Interviewer: What surface of the target does this antibody Fv cover?

Designer: A mostly helical face of a NIPSNAP domain-containing protein from Actinomycetes, plus neighbouring strands and loops, where aromatic side chains sit among charged and polar ones. The structures and binding effects discussed here are all computed, not measured.

Interviewer: The target sequence is: MIYELREYVAHDHTTDRVHDRFQKATIPLFERHGLELMGFWVDAGDPRRIVYLLRFEDEQAQRRAWEGFQKDPEWKDAKQTSETDGPIVAEMSSRNLLEVPYWPSSDTGGTR

The starting design is: VH: EVKLLESGGGLVQPGGSQKLSCAASGFPLKDYWMSWVRQAPGKGLEWIGEISPKGERTNYTPSLKDKFIISRDNAKNTLYLQMSKVRSEDTALYYCARENSDDLDYWGQGTTLTVSS VL: DIVMTQAAFSNPVTLGTSASISCRSSKSLLNEPGFEDLYWYLQKPGQSPQLLIYQASYQASGVPDRFSSSGSGTDFTLRISRVEAEDVGVYYCAQNLHLSNTFGGGTKLEIK

This is the structural model for those sequences.
Amino acid sequence: MIYELREYVAHDHTTDRVHDRFQKATIPLFERHGLELMGFWVDAGDPRRIVYLLRFEDEQAQRRAWEGFQKDPEWKDAKQTSETDGPIVAEMSSRNLLEVPYWPSSDTGGTR
Amino acid sequence: EVKLLESGGGLVQPGGSQKLSCAASGFPLKDYWMSWVRQAPGKGLEWIGEISPKGERTNYTPSLKDKFIISRDNAKNTLYLQMSKVRSEDTALYYCARENSDDLDYWGQGTTLTVSS
Amino acid sequence: DIVMTQAAFSNPVTLGTSASISCRSSKSLLNEPGFEDLYWYLQKPGQSPQLLIYQASYQASGVPDRFSSSGSGTDFTLRISRVEAEDVGVYYCAQNLHLSNTFGGGTKLEIK
């Protein structure tokens, strides 16, 4: 298992459009293409910042899932619809994460 | 097999209008974004614009925005490029191309438009 | 708009040796899914362009393994190992990051 932590920061005036695109297009497309969404949050101190966590079987599955997502004509349509006045995401970051063996303890070494 | 065939080129006078066609076969045109690209003699490739699968959206290279109109007839599996007020600089080979999201994976043979002087 | 810059000519190469073609963009081509939104096309003499490389590093269907591409951000390189006579033509890089596709000026591959 590999996890990908992603953070997006909207421009000052585009936060609602970022959320609308995620709700109507991005999240349904994640399900279609095998991007398993584990959590989705807004930063408590910055309402423009979105944080979400994806899970993949391995890096190859991660690559195939993102490739399928990007090649989907519905994604291109959603991006163009939301970005007619320019990009709506000002900053983006991503990090791959691995599980540690001791957490969660019940599945990785816990005995009951 | 995917095939694209452009037509409707030829000689046109400056200030005139022309409509180019692109006949698609081997795939359902209705499912794809489509592009037009041109190439002036001895020059490089210039993207003209694109049209969404249902024809509801078009995008153009900004400098060409008012010169070209891209349209499609999905029932006829055909893409169109309407041009107006042509100038000698519009002399070029005109290609249609199928988009695989962001890349142009199949191209036609092109049709030549020549603007007389 | 994003400007794509290529030299008009490669250094001439001997058949069977490798060639490199450079492309520079005026802005980063990293897109929201995390791919480099860079594409390579070959136009052989008297032919239509054909897709060689998508997303900066992945071969299009039917493209020989001797074509590879690397780079990130603004600097990209197409490499052709074991150059063959049929590789003669003009190589274009292109981007499609936002609402428009932009081609570089093309680089002509020359054989000694």

How do they meet?

Designer: Binder residues carry HC or LC for heavy or light chain, numbered sequentially along each chain rather than by an antibody scheme. Unprefixed residues are the target's. CDR-L1 lies against W66, F69 and Q70 and reaches R21, while the heavy chain covers the helical stretch from Q70 to T81.

Interviewer: The first step is HC S101→W + LC P33→Y. How does it fare?

Designer: It is a poorer predicted binder than the start, which remains the running best. In CDR-H3, HC S101 hydrogen-bonds to the Q70 backbone and rests against K71. Tryptophan gives up that bond and lies against Q70, K71 and W75. In CDR-L1, tyrosine keeps proline's contacts with W66 and F69, adds Q70 and hydrogen-bonds to W75. However, LC E32 loses Y8 and W75, so the new rings may crowd it.

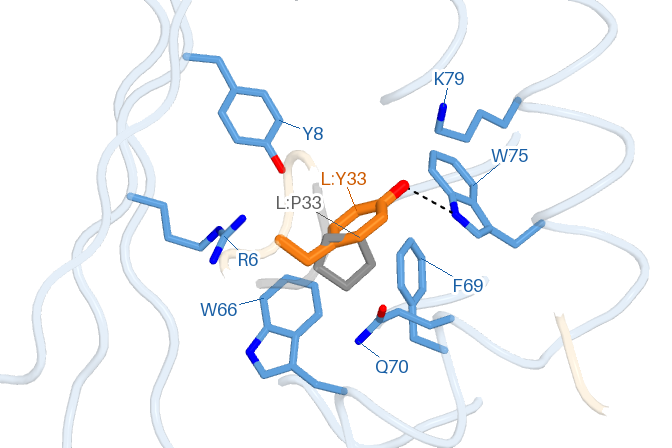
LC P33→Y, with the old side chain gray, the new one orange, and target residues including W66, F69 and W75 blue. Only one of the repeated predictions is pictured each time, with dashes for its possible hydrogen bonds; the discussion ignores those that don't recur across predictions.

Interviewer: What about HC D31→R + HC N100→D?

Designer: Predicted binding is about unchanged, and neither replacement is kept. HC position 31, in CDR-H1, only grazes P73 with either charge. In CDR-H3, aspartate turns asparagine's contact with K71 into a salt bridge, whose benefit may be offset by the cost of stripping water from the charges.

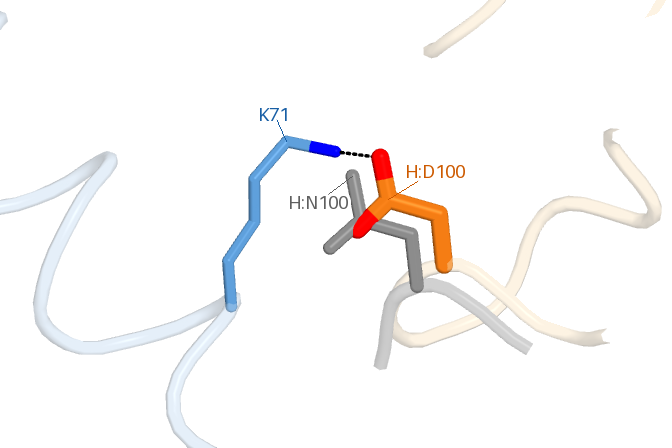
HC N100→D beside the target's K71.

Interviewer: And HC W33→T?

Designer: It is superior by the score and becomes the running best. The CDR-H1 tryptophan lies across P73, K76 and Q80, whereas threonine just brushes K76. HC R57 gains contact with Q80, and HC S101 loses its bond to the Q70 backbone. These contacts don't readily explain the gain, though removing the large ring may let its neighbours settle.

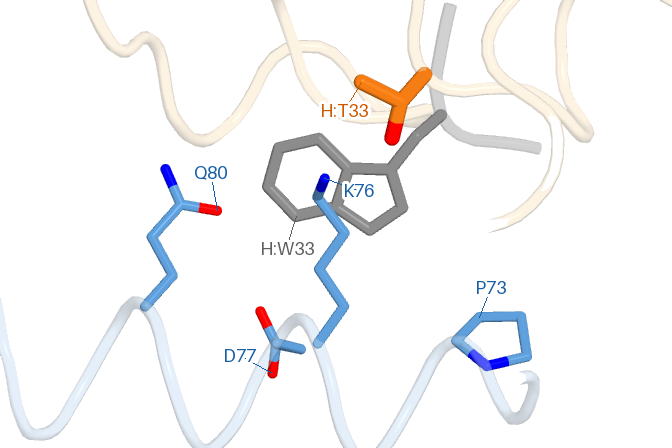
HC W33→T near the target's P73, K76, D77 and Q80.

Interviewer: How does LC N31→V + LC H98→F compare with that?

Designer: It is predicted to diminish binding sharply and is dropped. LC N31 in CDR-L1 hydrogen-bonds to Q70, and LC H98 in CDR-L3 leans on P87. The variant has no reliable placement on the target, so its contacts are unknown. Valine's side chain cannot make that hydrogen bond, a plausible cost, but the phenylalanine could also contribute.

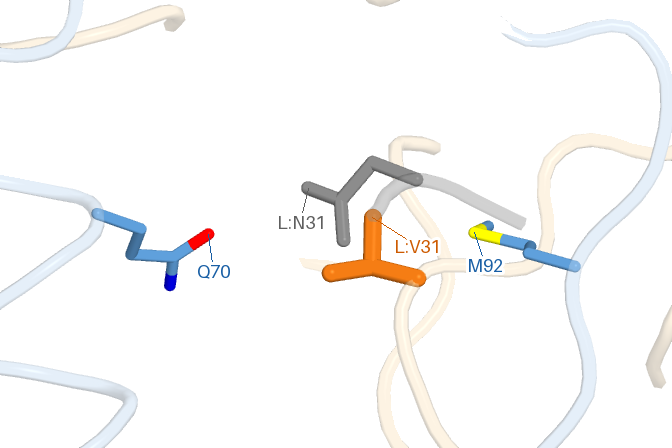
LC N31→V laid onto the earlier design's pose, with the target's Q70 and M92.

Interviewer: What does LC P33→F do by itself?

Designer: It gives a poorer predicted binder, so proline stays. Phenylalanine retains W66, F69 and Q70, reaches W75 and makes a backbone hydrogen bond to R6. Elsewhere, LC E32 gains a salt bridge with K79 but leaves M92, LC F35 leaves E67, and LC L97 loses its backbone bond to K79. In this setting, the ring's extra contacts may not repay the rearrangement around it.

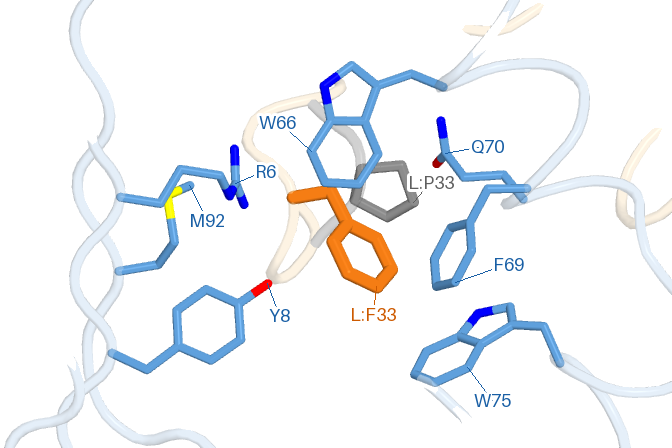
LC P33→F among the target's R6, W66, F69, Q70 and W75.

Interviewer: What happens with HC N59→A + LC N31→F + LC P33→V?

Designer: That is far inferior by the score, and the running best stands. Beforehand, HC N59 in CDR-H2 hydrogen-bonds to Q80, LC N31 bonds to Q70, and LC P33 sits against W66, F69 and Q70. Afterwards, no trustworthy complex emerges. Both steps that remove LC N31 fare badly, suggesting its amide matters, but neither isolates it.

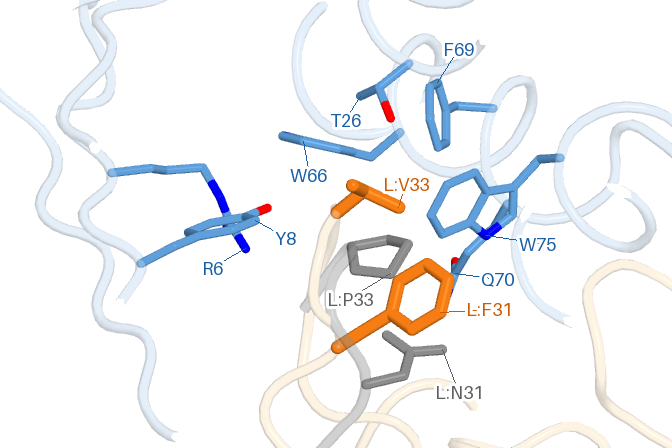
LC P33→V + LC N31→F, with target residues including W66, F69, Q70 and W75.

Interviewer: And LC P33→F + LC H98→E?

Designer: The pair is predicted to diminish binding and is not kept. Phenylalanine again adds W75 and the backbone bond to R6, while its neighbours again lose M92 and E67. Glutamate gives up histidine's contact with P87 and finds no lasting partner, so it seems to offer no compensation.

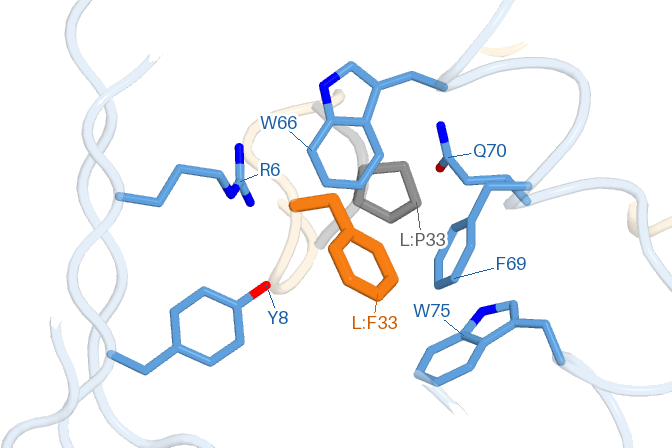
LC P33→F beside the target's R6, Y8, W66, F69, Q70 and W75.

Interviewer: How does LC F35→G turn out?

Designer: It is a far poorer predicted binder, so phenylalanine stays. That CDR-L1 ring covers W66, E67 and Q70, and without it the binding geometry is uncertain. Glycine removes the packing surface and makes the backbone more flexible, and either could account for the loss.

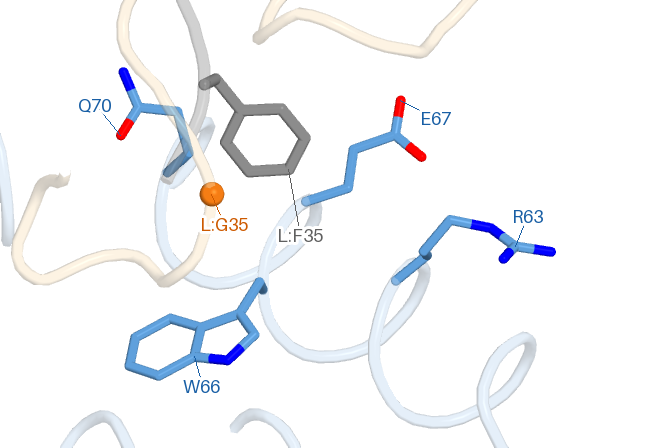
LC F35→G facing the target's R63, W66, E67 and Q70.

Interviewer: What about LC F35→L + LC N96→Q + LC L97→V?

Designer: This is also far inferior by the score and is discarded. In the running best's CDR-L3, LC N96 has no persistent target contact, and the LC L97 backbone bonds to K79. The variant cannot be placed with confidence. Leucine is hydrophobic but may not substitute for a flat ring against W66, although the CDR-L3 replacements could be responsible too.

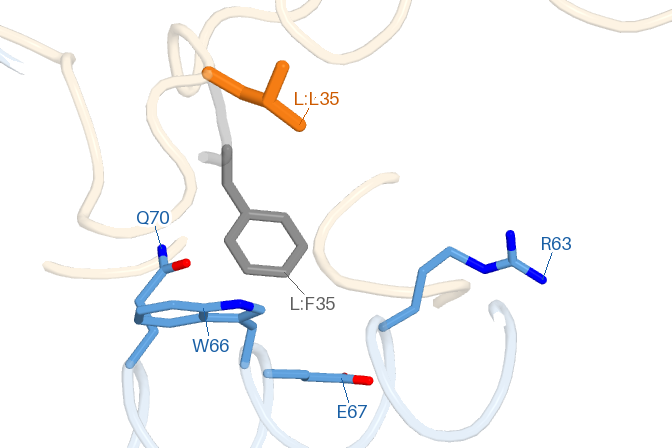
LC F35→L with the target's R63, W66, E67 and Q70.

Interviewer: What comes of HC E99→K + LC L99→D?

Designer: It is predicted to diminish binding greatly, so neither is carried forward. HC E99 in CDR-H3 forms a salt bridge with K76, and LC L99 in CDR-L3 rests on Q80. There is no dependable structure afterwards. Lysine would presumably repel K76, while aspartate would put a charge where a nonpolar side chain fits.

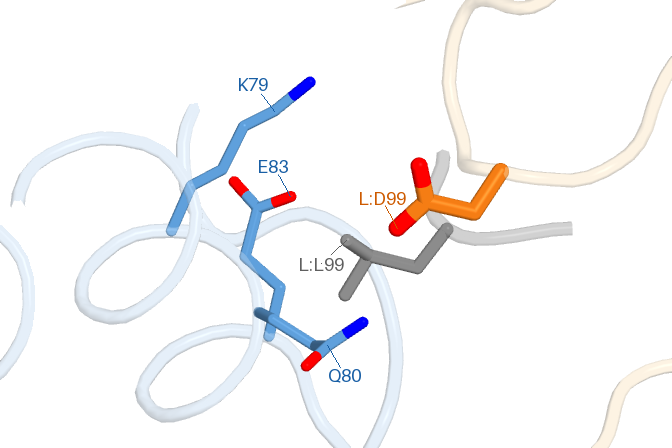
LC L99→D near the target's K79, Q80 and E83.

Interviewer: And HC D102→W?

Designer: The result is a much poorer predicted binder, and aspartate stays. This CDR-H3 residue bonds to Q70 at the start but pairs with K76 in the running best. Tryptophan removes the charge and adds considerable bulk. With no credible pose for the variant, those effects can't be separated.

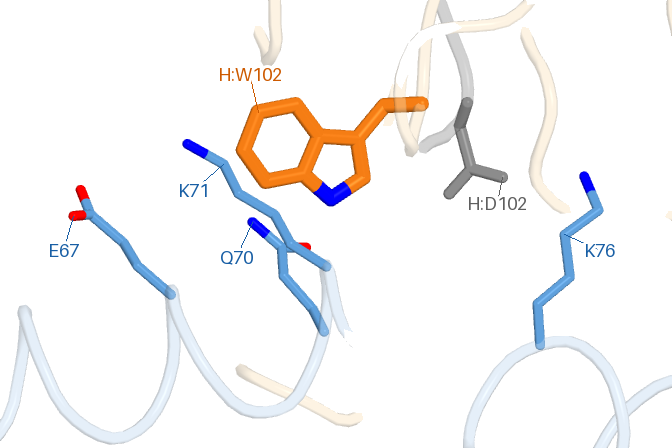
HC D102→W laid onto the earlier design's pose, with the target's E67, Q70, K71 and K76.

Interviewer: How does LC E32→T fare?

Designer: By the score it is far inferior, leaving the running best unchanged. This CDR-L1 glutamate forms a salt bridge with R21, lies along Y8, W75 and M92, and bonds to R6 through its backbone. The variant's placement is unresolved. Threonine is short and neutral, so glutamate's reach and charge probably matter despite the like charge of nearby E83.

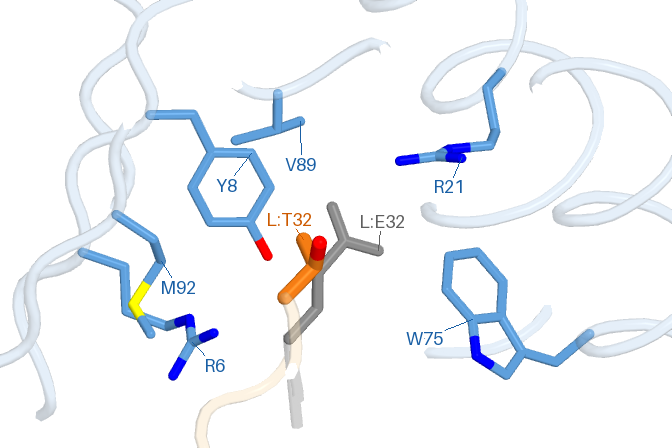
LC E32→T among the target's R6, Y8, R21, W75, V89 and M92.

Interviewer: What about HC T33→Y + HC P53→R?

Designer: Together they are predicted to boost binding, and both enter the running best. Where threonine only skims K76, tyrosine lies against K76 and Q80 and hydrogen-bonds to D77's side chain and backbone. In CDR-H2, proline has no stable contact, but arginine meets P73 and forms a salt bridge with D77 as HC R57 loses its own. HC D103 also pairs with K71, and hydrogen bonds to Q70 shift from LC Q55 to CDR-H3. Complementing D77 plausibly helps, though neither replacement can take the credit alone.

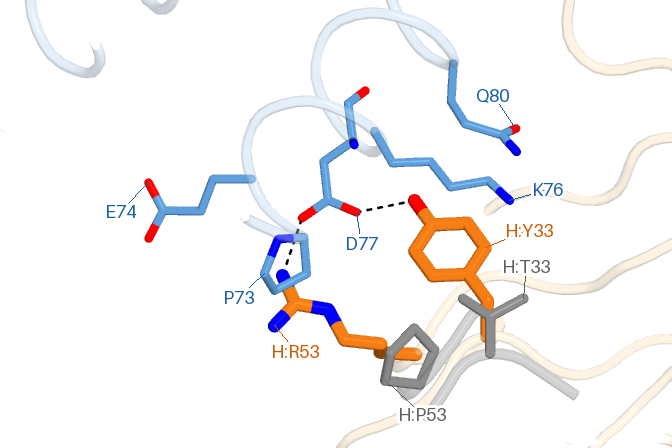
HC T33→Y + HC P53→R beside the target's P73, E74, K76, D77 and Q80.

Interviewer: And HC S101→G + LC P33→F + LC N101→Y?

Designer: That is a better predicted binder and becomes the running best. Glycine gives up serine's bond to the Q70 backbone and only grazes Q70, K71 and K76. Phenylalanine adds W75 to proline's contacts. LC position 101, in CDR-L3, has no consistent target contact before or after. LC E32 trades contacts with Y8 for a salt bridge with K79, and LC Q55 regains Q70 as HC D102 loses it. Since LC P33→F alone is inferior earlier, context seems to matter. Glycine may make room around Q70, but the gain could also come despite the phenylalanine.

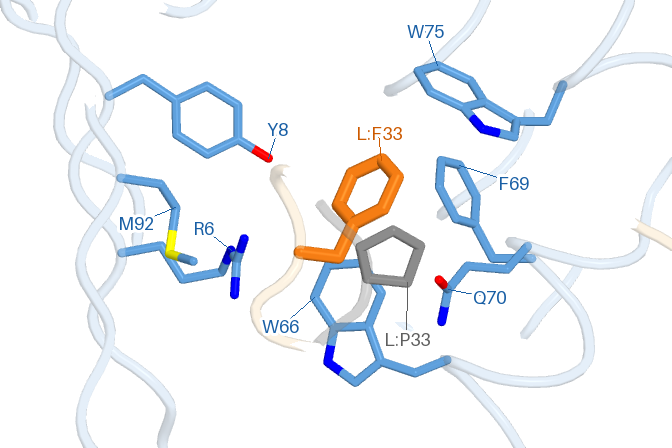
LC P33→F with target residues including W66, F69, Q70, W75 and M92.

Interviewer: Which design is best overall?

Designer: That one, a far better predicted binder than the start, with a confidently modelled interface. It carries HC W33→Y + HC P53→R + HC S101→G + LC P33→F + LC N101→Y.

Its sequence is: VH: EVKLLESGGGLVQPGGSQKLSCAASGFPLKDYYMSWVRQAPGKGLEWIGEISRKGERTNYTPSLKDKFIISRDNAKNTLYLQMSKVRSEDTALYYCARENGDDLDYWGQGTTLTVSS VL: DIVMTQAAFSNPVTLGTSASISCRSSKSLLNEFGFEDLYWYLQKPGQSPQLLIYQASYQASGVPDRFSSSGSGTDFTLRISRVEAEDVGVYYCAQNLHLSYTFGGGTKLEIK

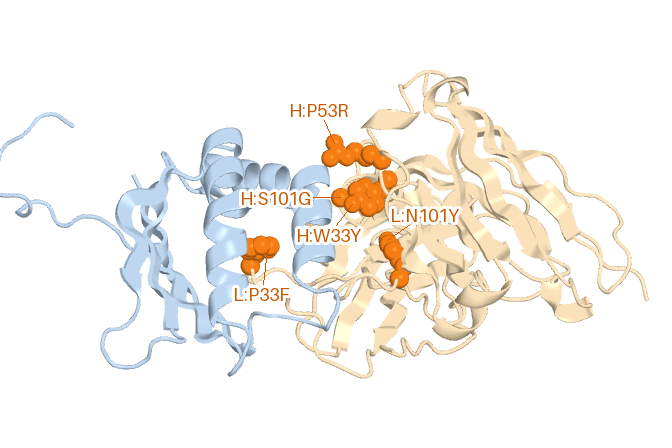
The whole final complex, with the target pale blue, the binder pale orange and side chains that differ from the start as orange spheres.

Interviewer: So what does this target want from a binder?

Designer: The predictions favor aromatic packing around W66 and complementary charges nearby. Single replacements give the clearest support to a long acidic side chain at LC E32 for R21, the ring of LC F35 against W66 and Q70, and a small acidic residue at HC D102. In the final model, HC E50 and HC E99 pair with K76, and HC D103 with K71. Combined replacements support the hydrogen-bonding ring of HC Y33 and positive HC R53 at D77, and, less directly, keeping polar LC N31 and nonpolar LC L99.

They disfavor stripping back LC E32 or LC F35, placing tryptophan at HC position 33 or 102, and probably pointing a positive charge at K76. A ring at LC position 33 comes out ahead only in the final combination, so added contacts need weighing against what their neighbours lose.